User: The target is the HNH endonuclease signature motif containing protein from Peptostreptococcus porci.

Target sequence: MDNKTLQKLINWTREGKTYRCYQLNQWRGKNGIRNQALARDRYECQDCAKLGKYSKAVEVHHIKELKTHPHLFLNLDNVVCLCKECHNKRHDRDQRGGSKKIKKFENIERW

Starting antibody Fv, numbered sequentially along each chain: VH: DVQLQESGPGLVKPSQSLSLTCTVTGYSITGISYWNWIRQFPGNELEWMGYIRSNGFTLYNPSLKSRISITRDTSKNQFFLQLNPVTTEDTATYYCARYDRKTSQLAYWGQGTLVTVSA VL: DIKMTQSPSLMSASPGEKVTMTCSASSSVNLSYWYQQKPRSSPKPWIYLTSNLASGVPARFSGSGSGTSYSLTISSMEAEDAATYYCQQSYSRPETFGAGTKLEIK

A model of the two together, with the target as the first chain:
């Protein structure tokens, strides 16, 4: 990742405009990280696979988040592919969207 | 340096069980990967049969689901194909292959073993 | 199951000719993979992720496409390129291959 792109990620995150980071061709493009990760993980949810189950992956989740590790945003080793359900369990996507506040997850703590 | 080698009987009678072994050298089958069986019919068409993952999870081609079993022996670094029962339609060259995460492709293939199903 | 249809099934080319073969998927597959197979040999990885050459593949080969339509191109035919080429999708299970394009040298 060049320094110009890194600075864009930092600035957009500071400005509350993280959606622009996900619109980069390096992320969403034909040869972007999202497509590479899905192919690498064979379009299979990796959390379901650990439980001996098959589910189609539709989300690409950052292991270390953009806010704290912008330099890892385009690093394939920093992403894992998940189905919708497993993605929601790892993160509250509604909190990132700012439309809903969720203070706790009962099912997260039951394991 | 990863090598895969198929072995097993080359001739099987109809209604019997086909059993093949894939011996893997240069990489542990418990490493993160997918260990696949693919077959090629006399007309050269290729069919993905299924895989076993490093954690033992299996996924099969639905066309074979009632007849196929893929298993492994991690102490011998081998994985196995069982197809039961077989018909003459199962005559094919059988390959084992390893998925490579960097290329997202079946990058390592064995040499293949011809299995003829004949009375 | 996603059906991969390759065209043509058989083709010939003289040395130096441009060769293009196609692979059509019955529904969108995002990315394609190609294998080269010569007689009495196992398939060899040739093109991955639609357009990347596998290790050792000559630069005269290229891959392109998206959605349901993909192609393999040889910019200038060489005798050693005579082989059967298979396309594959890995987007959906079961994984499926095309029936192959046999390429012969004139």
């Amino acid at each position: 990742m060049d320094n110009k792109t890194l600075q864009k990620l930092i600035n957009w995150t500071r400005e509350g405009k993280t959606y622009r980071c996900y619109q980069l061709n390096q992320w969403r493009g034909k040869n972007g990280i999202r497509n590479q990760a899905l192919a690498r993980d064979r379009y299979e949810c990796q959390d379901c696979a650990k439980l001996g189950k098959y589910s189609k992956a539709v989300e690409v989740h950052h292991i270390k988040e953009l806010k704290t590790h912008p330099h890892l945003f385009l690093n394939l080793d920093n992403v894992v592919c998940l189905c919708k359900e497993c993605h929601n369990k790892r993160h509250d996507r509604d909190q990132r969207g700012g439309s809903k506040k969720i203070k706790k997850f009962e099912n997260i703590e039951r394991w | 340096d990863v090598q895969l080698q198929e072995s097993g009987p080359g001739l099987v009678k109809p209604s019997q069980s086909l059993s093949l072994t894939c011996t893997v050298t240069g990489y542990s089958i418990t490493g993160i990967s997918y260990w696949n069986w693919i077959r090629q019919f006399p007309g050269n068409e290729l069919e993905w049969m299924g895989y076993i993952r490093s954690n033992g999870f299996t996924l099969y081609n639905p066309s074979l689901k009632s007849r196929i079993s893929i298993t492994r022996d991690t102490s011998k670094n081998q994985f196995f194909l069982q197809l039961n029962p077989v018909t003459t339609e199962d005559t094919a060259t059988y390959y084992c292959a390893r998925y490579d995460r960097k290329t997202s492709q079946l990058a390592y293939w064995g040499q293949g073993t011809l299995v003829t199903v004949s009375a | 199951d996603i059906k991969m249809t390759q065209s043509p099934s058989l083709m010939s080319a003289s040395p130096g000719e441009k060769v293009t073969m196609t692979c059509s998927a019955s529904s969108s597959v995002n990315l394609s993979y190609w294998y080269q197979q010569k007689p009495r040999s196992s398939p060899k990885p040739w093109i991955y992720l639609t357009s990347n050459l596998a290790s050792g593949v000559p630069a005269r080969f290229s891959g392109s496409g998206s959605g349901t339509s993909y192609s393999l191109t040889i910019s200038s035919m060489e005798a050693e390129d005579a082989a059967t080429y298979y396309c594959q999708q890995s987007y959906s299970r079961p994984e499926t291959f095309g029936a192959g394009t046999k390429l012969e040298i004139k």

Model: Every structure and effect on binding here is computed rather than measured, reflecting how a structure prediction model rates the interface.

User: What does heavy-chain Y51E with light-chain L49V do?

Model: It scores about level with the parent sequence and is not kept. Heavy-chain Tyr51 in CDR-H2 packs against and hydrogen-bonds to target Glu44, whereas glutamate pairs with target Arg42. Light-chain Arg93 loses its salt bridge to Glu44, so gains and losses may cancel. Light-chain position 49 only grazes target Ala39 either way.

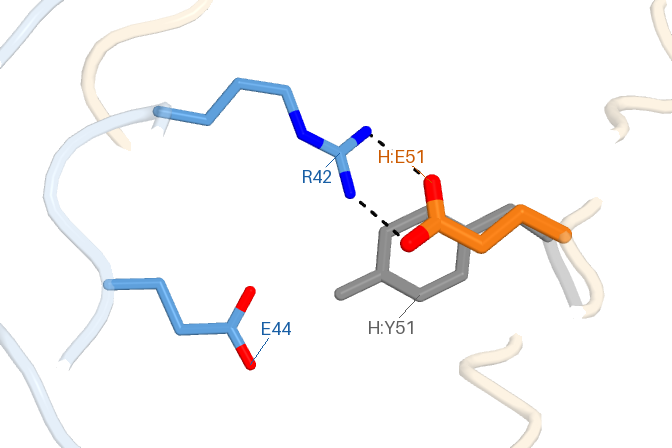
Heavy-chain Y51E near target Arg42 and Glu44, with the old side chain gray, the new one orange and target residues blue. These views use one predicted model apiece and draw its polar contacts as dashes; only those that persist from model to model count as bonds in the text.

User: What about heavy-chain N36S/R53K/L59I/R101K?

Model: Predicted affinity hardly changes, so the parent sequence stays. Heavy-chain position 53 trades a hydrogen bond to target Gln46 for a salt bridge with Glu44. Heavy-chain Lys101 still rests against target Arg40 but lacks arginine's salt bridge to Asp41. Heavy-chain Ile59 loosens the contact with target Tyr54, and heavy-chain Ser36 makes no consistent contact.

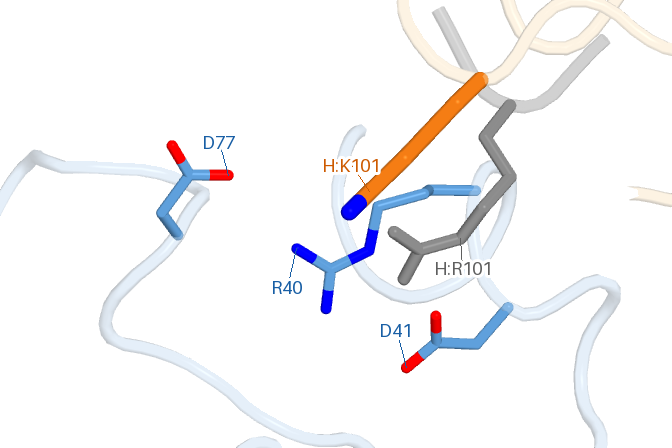
Heavy-chain R101K with target Arg40, Asp41 and Asp77.

User: And heavy-chain Y34F/N55P?

Model: This variant also ties with the parent sequence and is set aside. Phenylalanine lies against target Arg42 as tyrosine does, suggesting that the hydroxyl at this CDR-H1 position is dispensable. Proline removes only faint contacts with target Ala49 and Lys50.

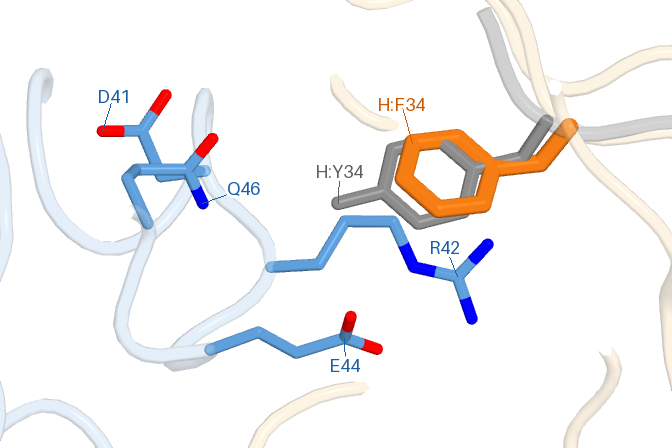
Heavy-chain Y34F with target Asp41, Arg42, Glu44 and Gln46.

User: What happens with light-chain R93E?

Model: Affinity is expected to stay about the same, and the mutation is not adopted. This CDR-L3 arginine hydrogen-bonds to the backbone of target Arg42, pairs with Glu44 and touches Tyr54. Glutamate keeps none of that. Relief of repulsion between the two arginines may compensate, as may new packing of heavy-chain Tyr51 and light-chain Glu95 against target Arg42.

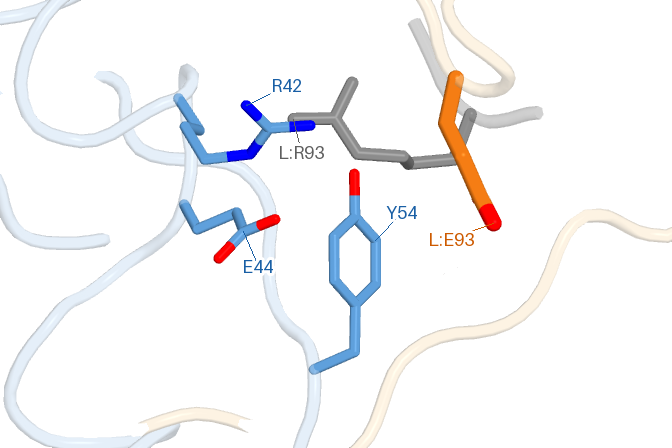
Light-chain R93E with target Arg42, Glu44 and Tyr54.

User: How does heavy-chain Y34H with light-chain L31F fare?

Model: It is expected to enhance affinity greatly and becomes the parent sequence. Histidine keeps the packing against target Arg42 and adds a hydrogen bond to it, while heavy-chain Asn36 gains one too. In CDR-L1, leucine only brushes the target helix, whereas phenylalanine settles against its Asn35 and Ala39. A broad ring plausibly suits the surface around a small alanine, though neither mutation can be credited separately.

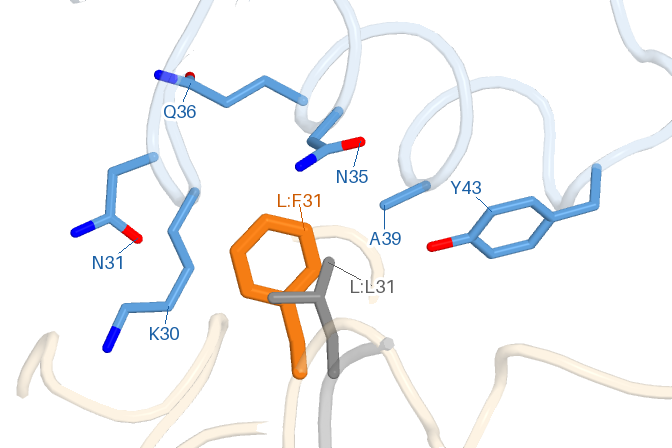
Light-chain L31F with target residues including Asn35, Gln36, Ala39 and Tyr43.

User: What does heavy-chain N55D do?

Model: It scores above the parent sequence and is carried forward. Asparagine's hydrogen bond to the backbone of target Ala49 gives way to light contacts with Ala49, Gly52 and Lys53. Heavy-chain His34 switches its hydrogen bond from target Arg42 to Glu44, and heavy-chain Arg53 gains one to the backbone of target Lys53. The benefit may come from this rearrangement, or from placing negative charge near target lysines.

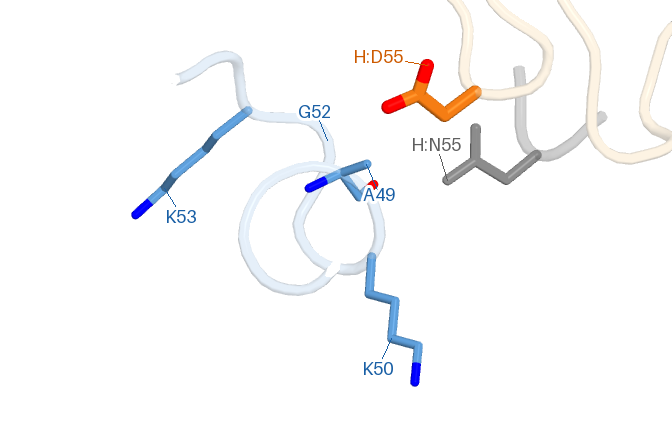
Heavy-chain N55D with target Ala49, Lys50, Gly52 and Lys53.

User: And light-chain Y33W?

Model: This mutation is expected to reduce affinity and is dropped. Tryptophan presses against target Ala39, which tyrosine only skims. However, heavy-chain Ser104 loses both its own packing there and its hydrogen bond to the backbone of target Arg40. The larger ring seems to crowd out a more useful neighbor.

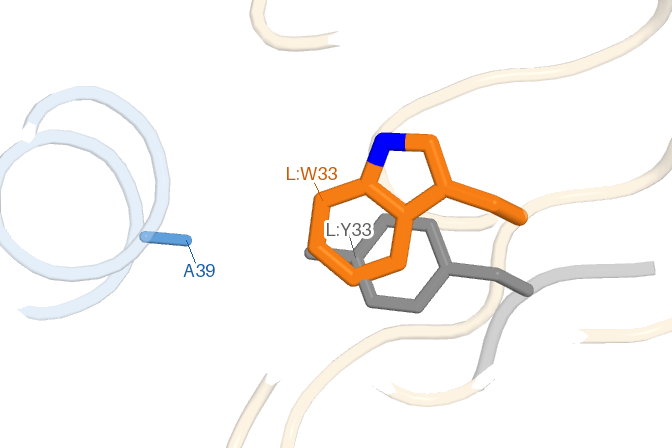
Light-chain Y33W with target Ala39.

User: What about heavy-chain Y51H/Y99P/S104P with light-chain L49I?

Model: It scores far below the parent sequence and is discarded. The CDR-H3 prolines remove hydrogen bonds to the target backbone at Ala39 and Arg40, and heavy-chain His51 loses tyrosine's contacts with target Arg42 and Glu44. The pose shifts, with light-chain Ile49 meeting target Gln36. Proline cannot donate a hydrogen bond and may distort the loop, but the four effects cannot be separated.

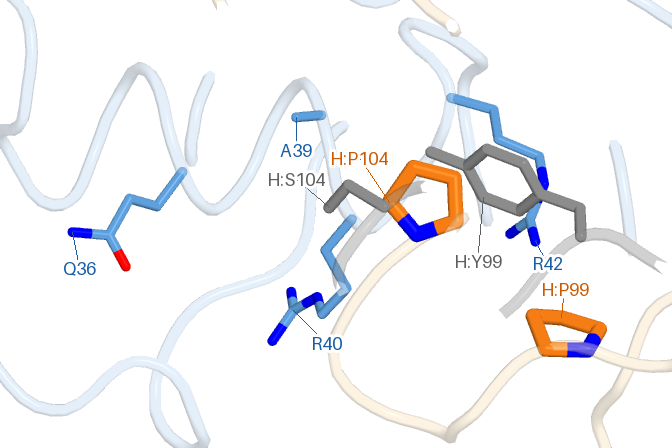
Heavy-chain Y99P/S104P with target Gln36, Ala39, Arg40 and Arg42.

User: How does light-chain E95D compare?

Model: It scores much like the parent sequence, which stays. The shorter acid preserves the salt bridge to target Arg42, suggesting that charge matters more than reach here. Light-chain Arg93 loses its pairing with target Glu44 at no evident cost.

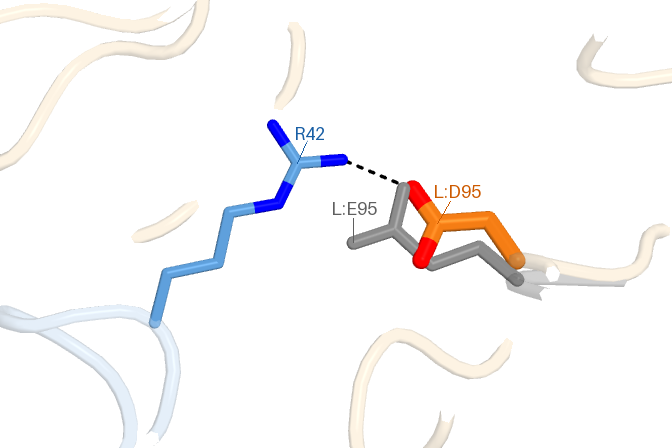
Light-chain E95D with target Arg42.

User: And light-chain R93W?

Model: It is expected to reduce affinity sharply, so arginine remains. Tryptophan gives up the contacts with target Arg42 and Glu44 and merely grazes Tyr54. Heavy-chain Asn36 and Arg53 also lose hydrogen bonds to the target. Since glutamate is tolerated here in an earlier parent sequence, disruptive bulk is a likelier cause than the absence of arginine.

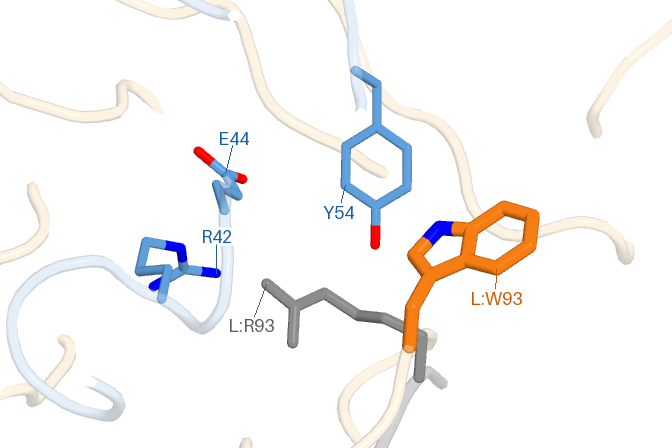
Light-chain R93W with target Arg42, Glu44 and Tyr54.

User: What comes of heavy-chain I32R/Y99F/L106F with light-chain E95D?

Model: This variant scores above the parent sequence and replaces it. Heavy-chain Arg32 reaches target Gln46 with a hydrogen bond, where isoleucine makes no lasting contact. Heavy-chain Phe99 loses tyrosine's hydrogen bond to the backbone of target Ala39 but packs against both Arg40 and Arg42, whose flat charged groups suit aromatic rings. Heavy-chain position 106 still only brushes target Arg42, and light-chain Asp95 keeps its salt bridge. Because E95D alone is neutral, the gain probably involves the heavy-chain mutations.

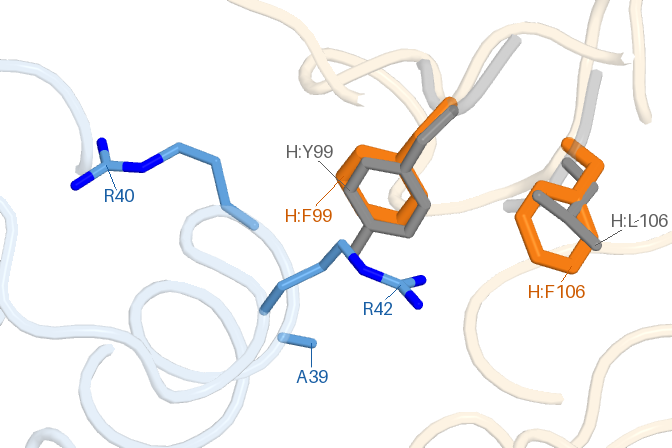
Heavy-chain Y99F/L106F with target Ala39, Arg40 and Arg42.

User: What does heavy-chain H34D do?

Model: It is expected to reduce affinity and is not kept. Aspartate forms a salt bridge with target Arg42 but loses histidine's packing against Arg42 and Glu44 and its hydrogen bond to Glu44. Heavy-chain Arg32 and Arg53 lose hydrogen bonds too. A ring may fit this mixed-charge patch better than an acid, which could repel target Glu44.

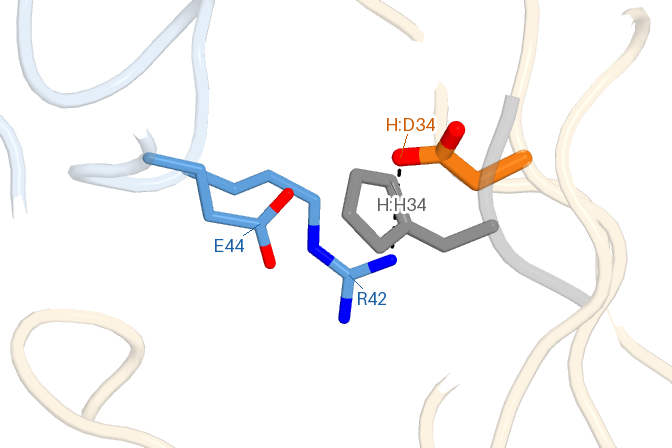
Heavy-chain H34D with target Arg42 and Glu44.

User: How about heavy-chain Y51T/F99L/S104A with light-chain D95E?

Model: The variant scores far below the parent sequence, which stands. Heavy-chain Leu99 scarcely reaches target Arg42, where phenylalanine covers both Arg40 and Arg42. Heavy-chain Ala104 loses serine's hydrogen bond to the target backbone, and heavy-chain Thr51 bonds to target Arg42 instead of Glu44. Light-chain Glu95 retains the salt bridge, so the heavy-chain changes are the likelier cause.

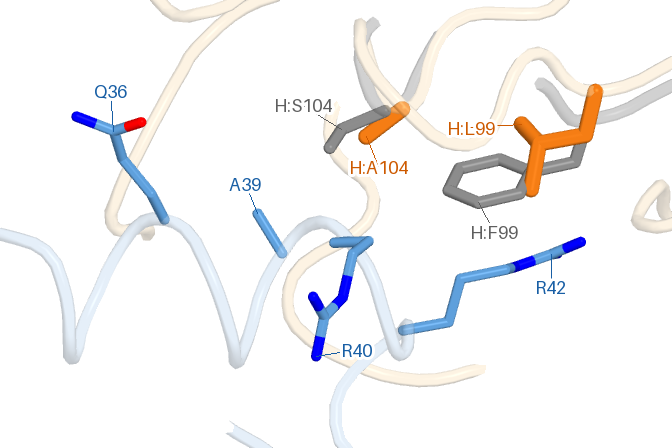
Heavy-chain F99L/S104A with target Gln36, Ala39, Arg40 and Arg42.

User: And heavy-chain F57Y/F99L/S104D with light-chain Y33V?

Model: Together they are expected to reduce affinity greatly, and none is retained. The antibody adopts a different pose. Heavy-chain Asp104 pairs with target Arg42, abandoning serine's contacts with Ala39 and Arg40, while heavy-chain Leu99 touches target Arg42 but not Arg40. Heavy-chain position 57 moves from target Tyr54 to Lys50, and light-chain Val33 falls out of contact. The new salt bridge apparently cannot replace the original fit.

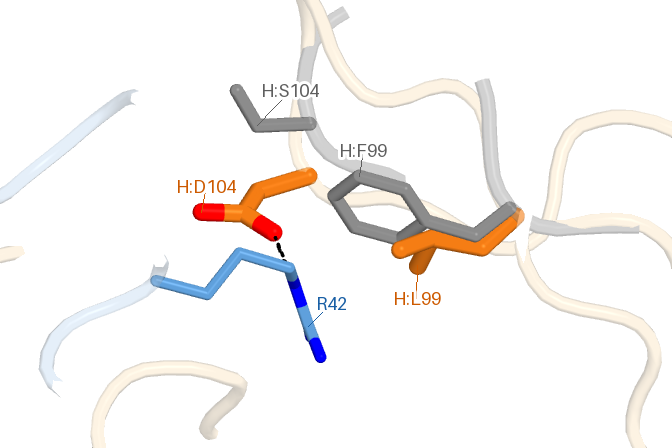
Heavy-chain F99L/S104D with target Arg42, the parent antibody overlaid on the variant's pose.

User: What happens with light-chain F31P?

Model: It scores below the parent sequence, so phenylalanine stays. The aromatic ring spans target Asn35, Gln36 and Ala39, while proline covers only Ala39. Neighboring light-chain Asn30 also trades its hydrogen bond to target Tyr43 for one to the Lys30 backbone. This suggests that broad coverage of the helix matters, although proline may also reshape the loop.

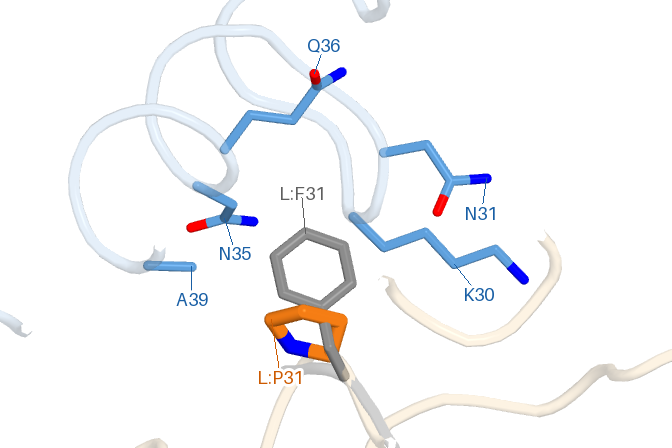
Light-chain F31P with target Lys30, Asn31, Asn35, Gln36 and Ala39.

User: What about heavy-chain R53G/S104R?

Model: This pair scores far below the parent sequence and is rejected. No reliable pose emerges, so its contacts cannot explain the result. In the parent sequence, heavy-chain Arg53 engages target Glu44, Ala49 and the Lys53 backbone, which glycine has no side chain to reach. Heavy-chain Ser104 sits against target Ala39 and Arg40, where arginine could bring crowding and repulsion.

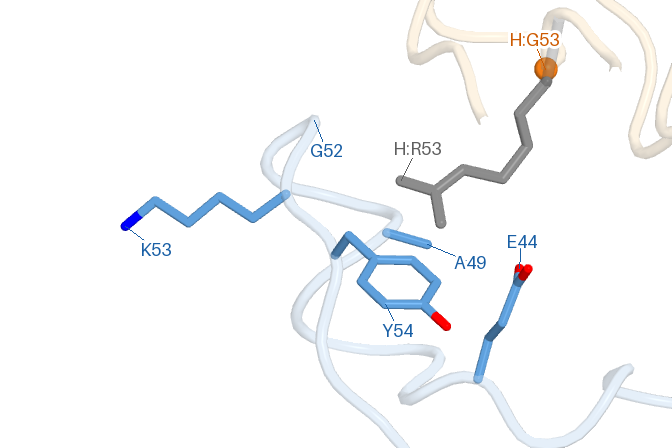
Heavy-chain R53G overlaid on the parent pose, with target Glu44, Ala49, Gly52, Lys53 and Tyr54.

User: How does heavy-chain L59W/R101L with light-chain N30M/F31N fare?

Model: It is expected to reduce affinity substantially, leaving the parent sequence in place. Heavy-chain Trp59 still meets target Tyr54, but heavy-chain Leu101 loses the salt bridge to target Asp41. Light-chain Met30 touches target Tyr43 without asparagine's hydrogen bond, and light-chain Asn31 gives up the ring's packing along the helix. These losses probably add up.

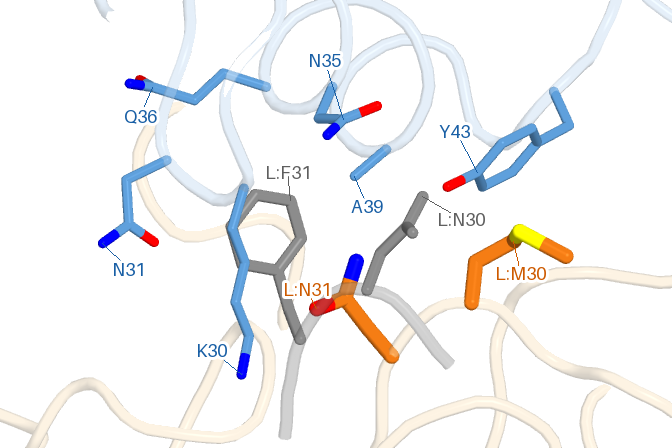
Light-chain N30M/F31N with target residues including Asn35, Gln36, Ala39 and Tyr43.

User: And light-chain Y91F?

Model: Predicted affinity is essentially unchanged, and tyrosine is kept. Either ring lies against target Tyr43, so the hydroxyl appears to contribute little.

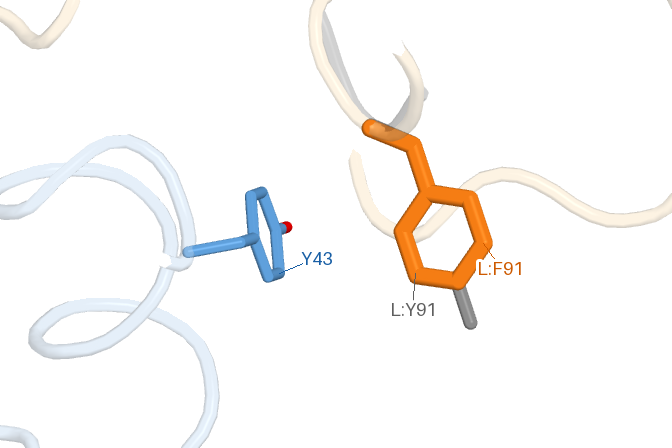
Light-chain Y91F with target Tyr43.

User: Which design is best overall?

Model: The one carrying heavy-chain I32R/Y34H/N55D/Y99F/L106F and light-chain L31F/E95D. It scores far above the starting antibody, and its interface is predicted with confidence.

Its sequence: VH: DVQLQESGPGLVKPSQSLSLTCTVTGYSITGRSHWNWIRQFPGNELEWMGYIRSDGFTLYNPSLKSRISITRDTSKNQFFLQLNPVTTEDTATYYCARFDRKTSQFAYWGQGTLVTVSA VL: DIKMTQSPSLMSASPGEKVTMTCSASSSVNFSYWYQQKPRSSPKPWIYLTSNLASGVPARFSGSGSGTSYSLTISSMEAEDAATYYCQQSYSRPDTFGAGTKLEIK

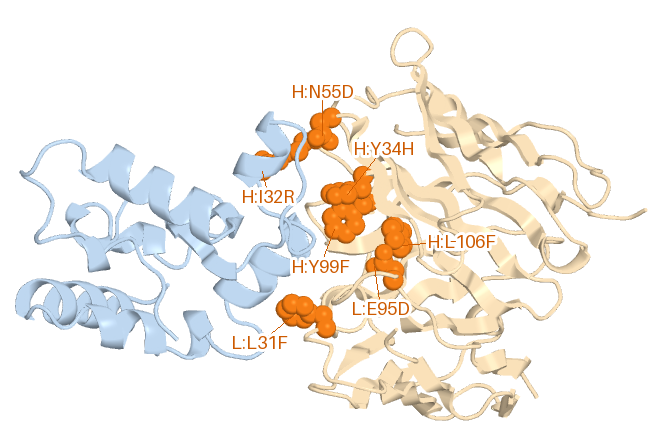
The final complex, with the target pale blue, the antibody pale orange and side chains that differ from the start as orange spheres.

User: What does this target want from a binder?

Model: The predictions favor surrounding the target loop from Arg42 to Glu44 with rings and polar partners. Target Arg42 takes either acid at light-chain 95 and rings at heavy-chain 34 and 99, histidine and phenylalanine in the best design. Target Glu44 is met by heavy-chain His34, Tyr51 and Arg53, and target Tyr43 by light-chain Asn30 and an aromatic residue at light-chain 91.

Along the adjacent target helix, they favor phenylalanine at light-chain 31 and a small hydrogen-bonding serine at heavy-chain 104. Elsewhere, aspartate is preferred to asparagine at heavy-chain 55, heavy-chain Arg32 reaches target Gln46, and hydrophobic heavy-chain Phe57 and Leu59 cover target Tyr54.

They disfavor tryptophan at light-chain 33 or 93, proline at light-chain 31 and aspartate at heavy-chain 34. Variants that replace heavy-chain Ser104 or remove the aromatic ring at heavy-chain 99 also score poorly, though always alongside other mutations. An extra salt bridge to target Arg42 brings no predicted gain when it costs existing packing and hydrogen bonds.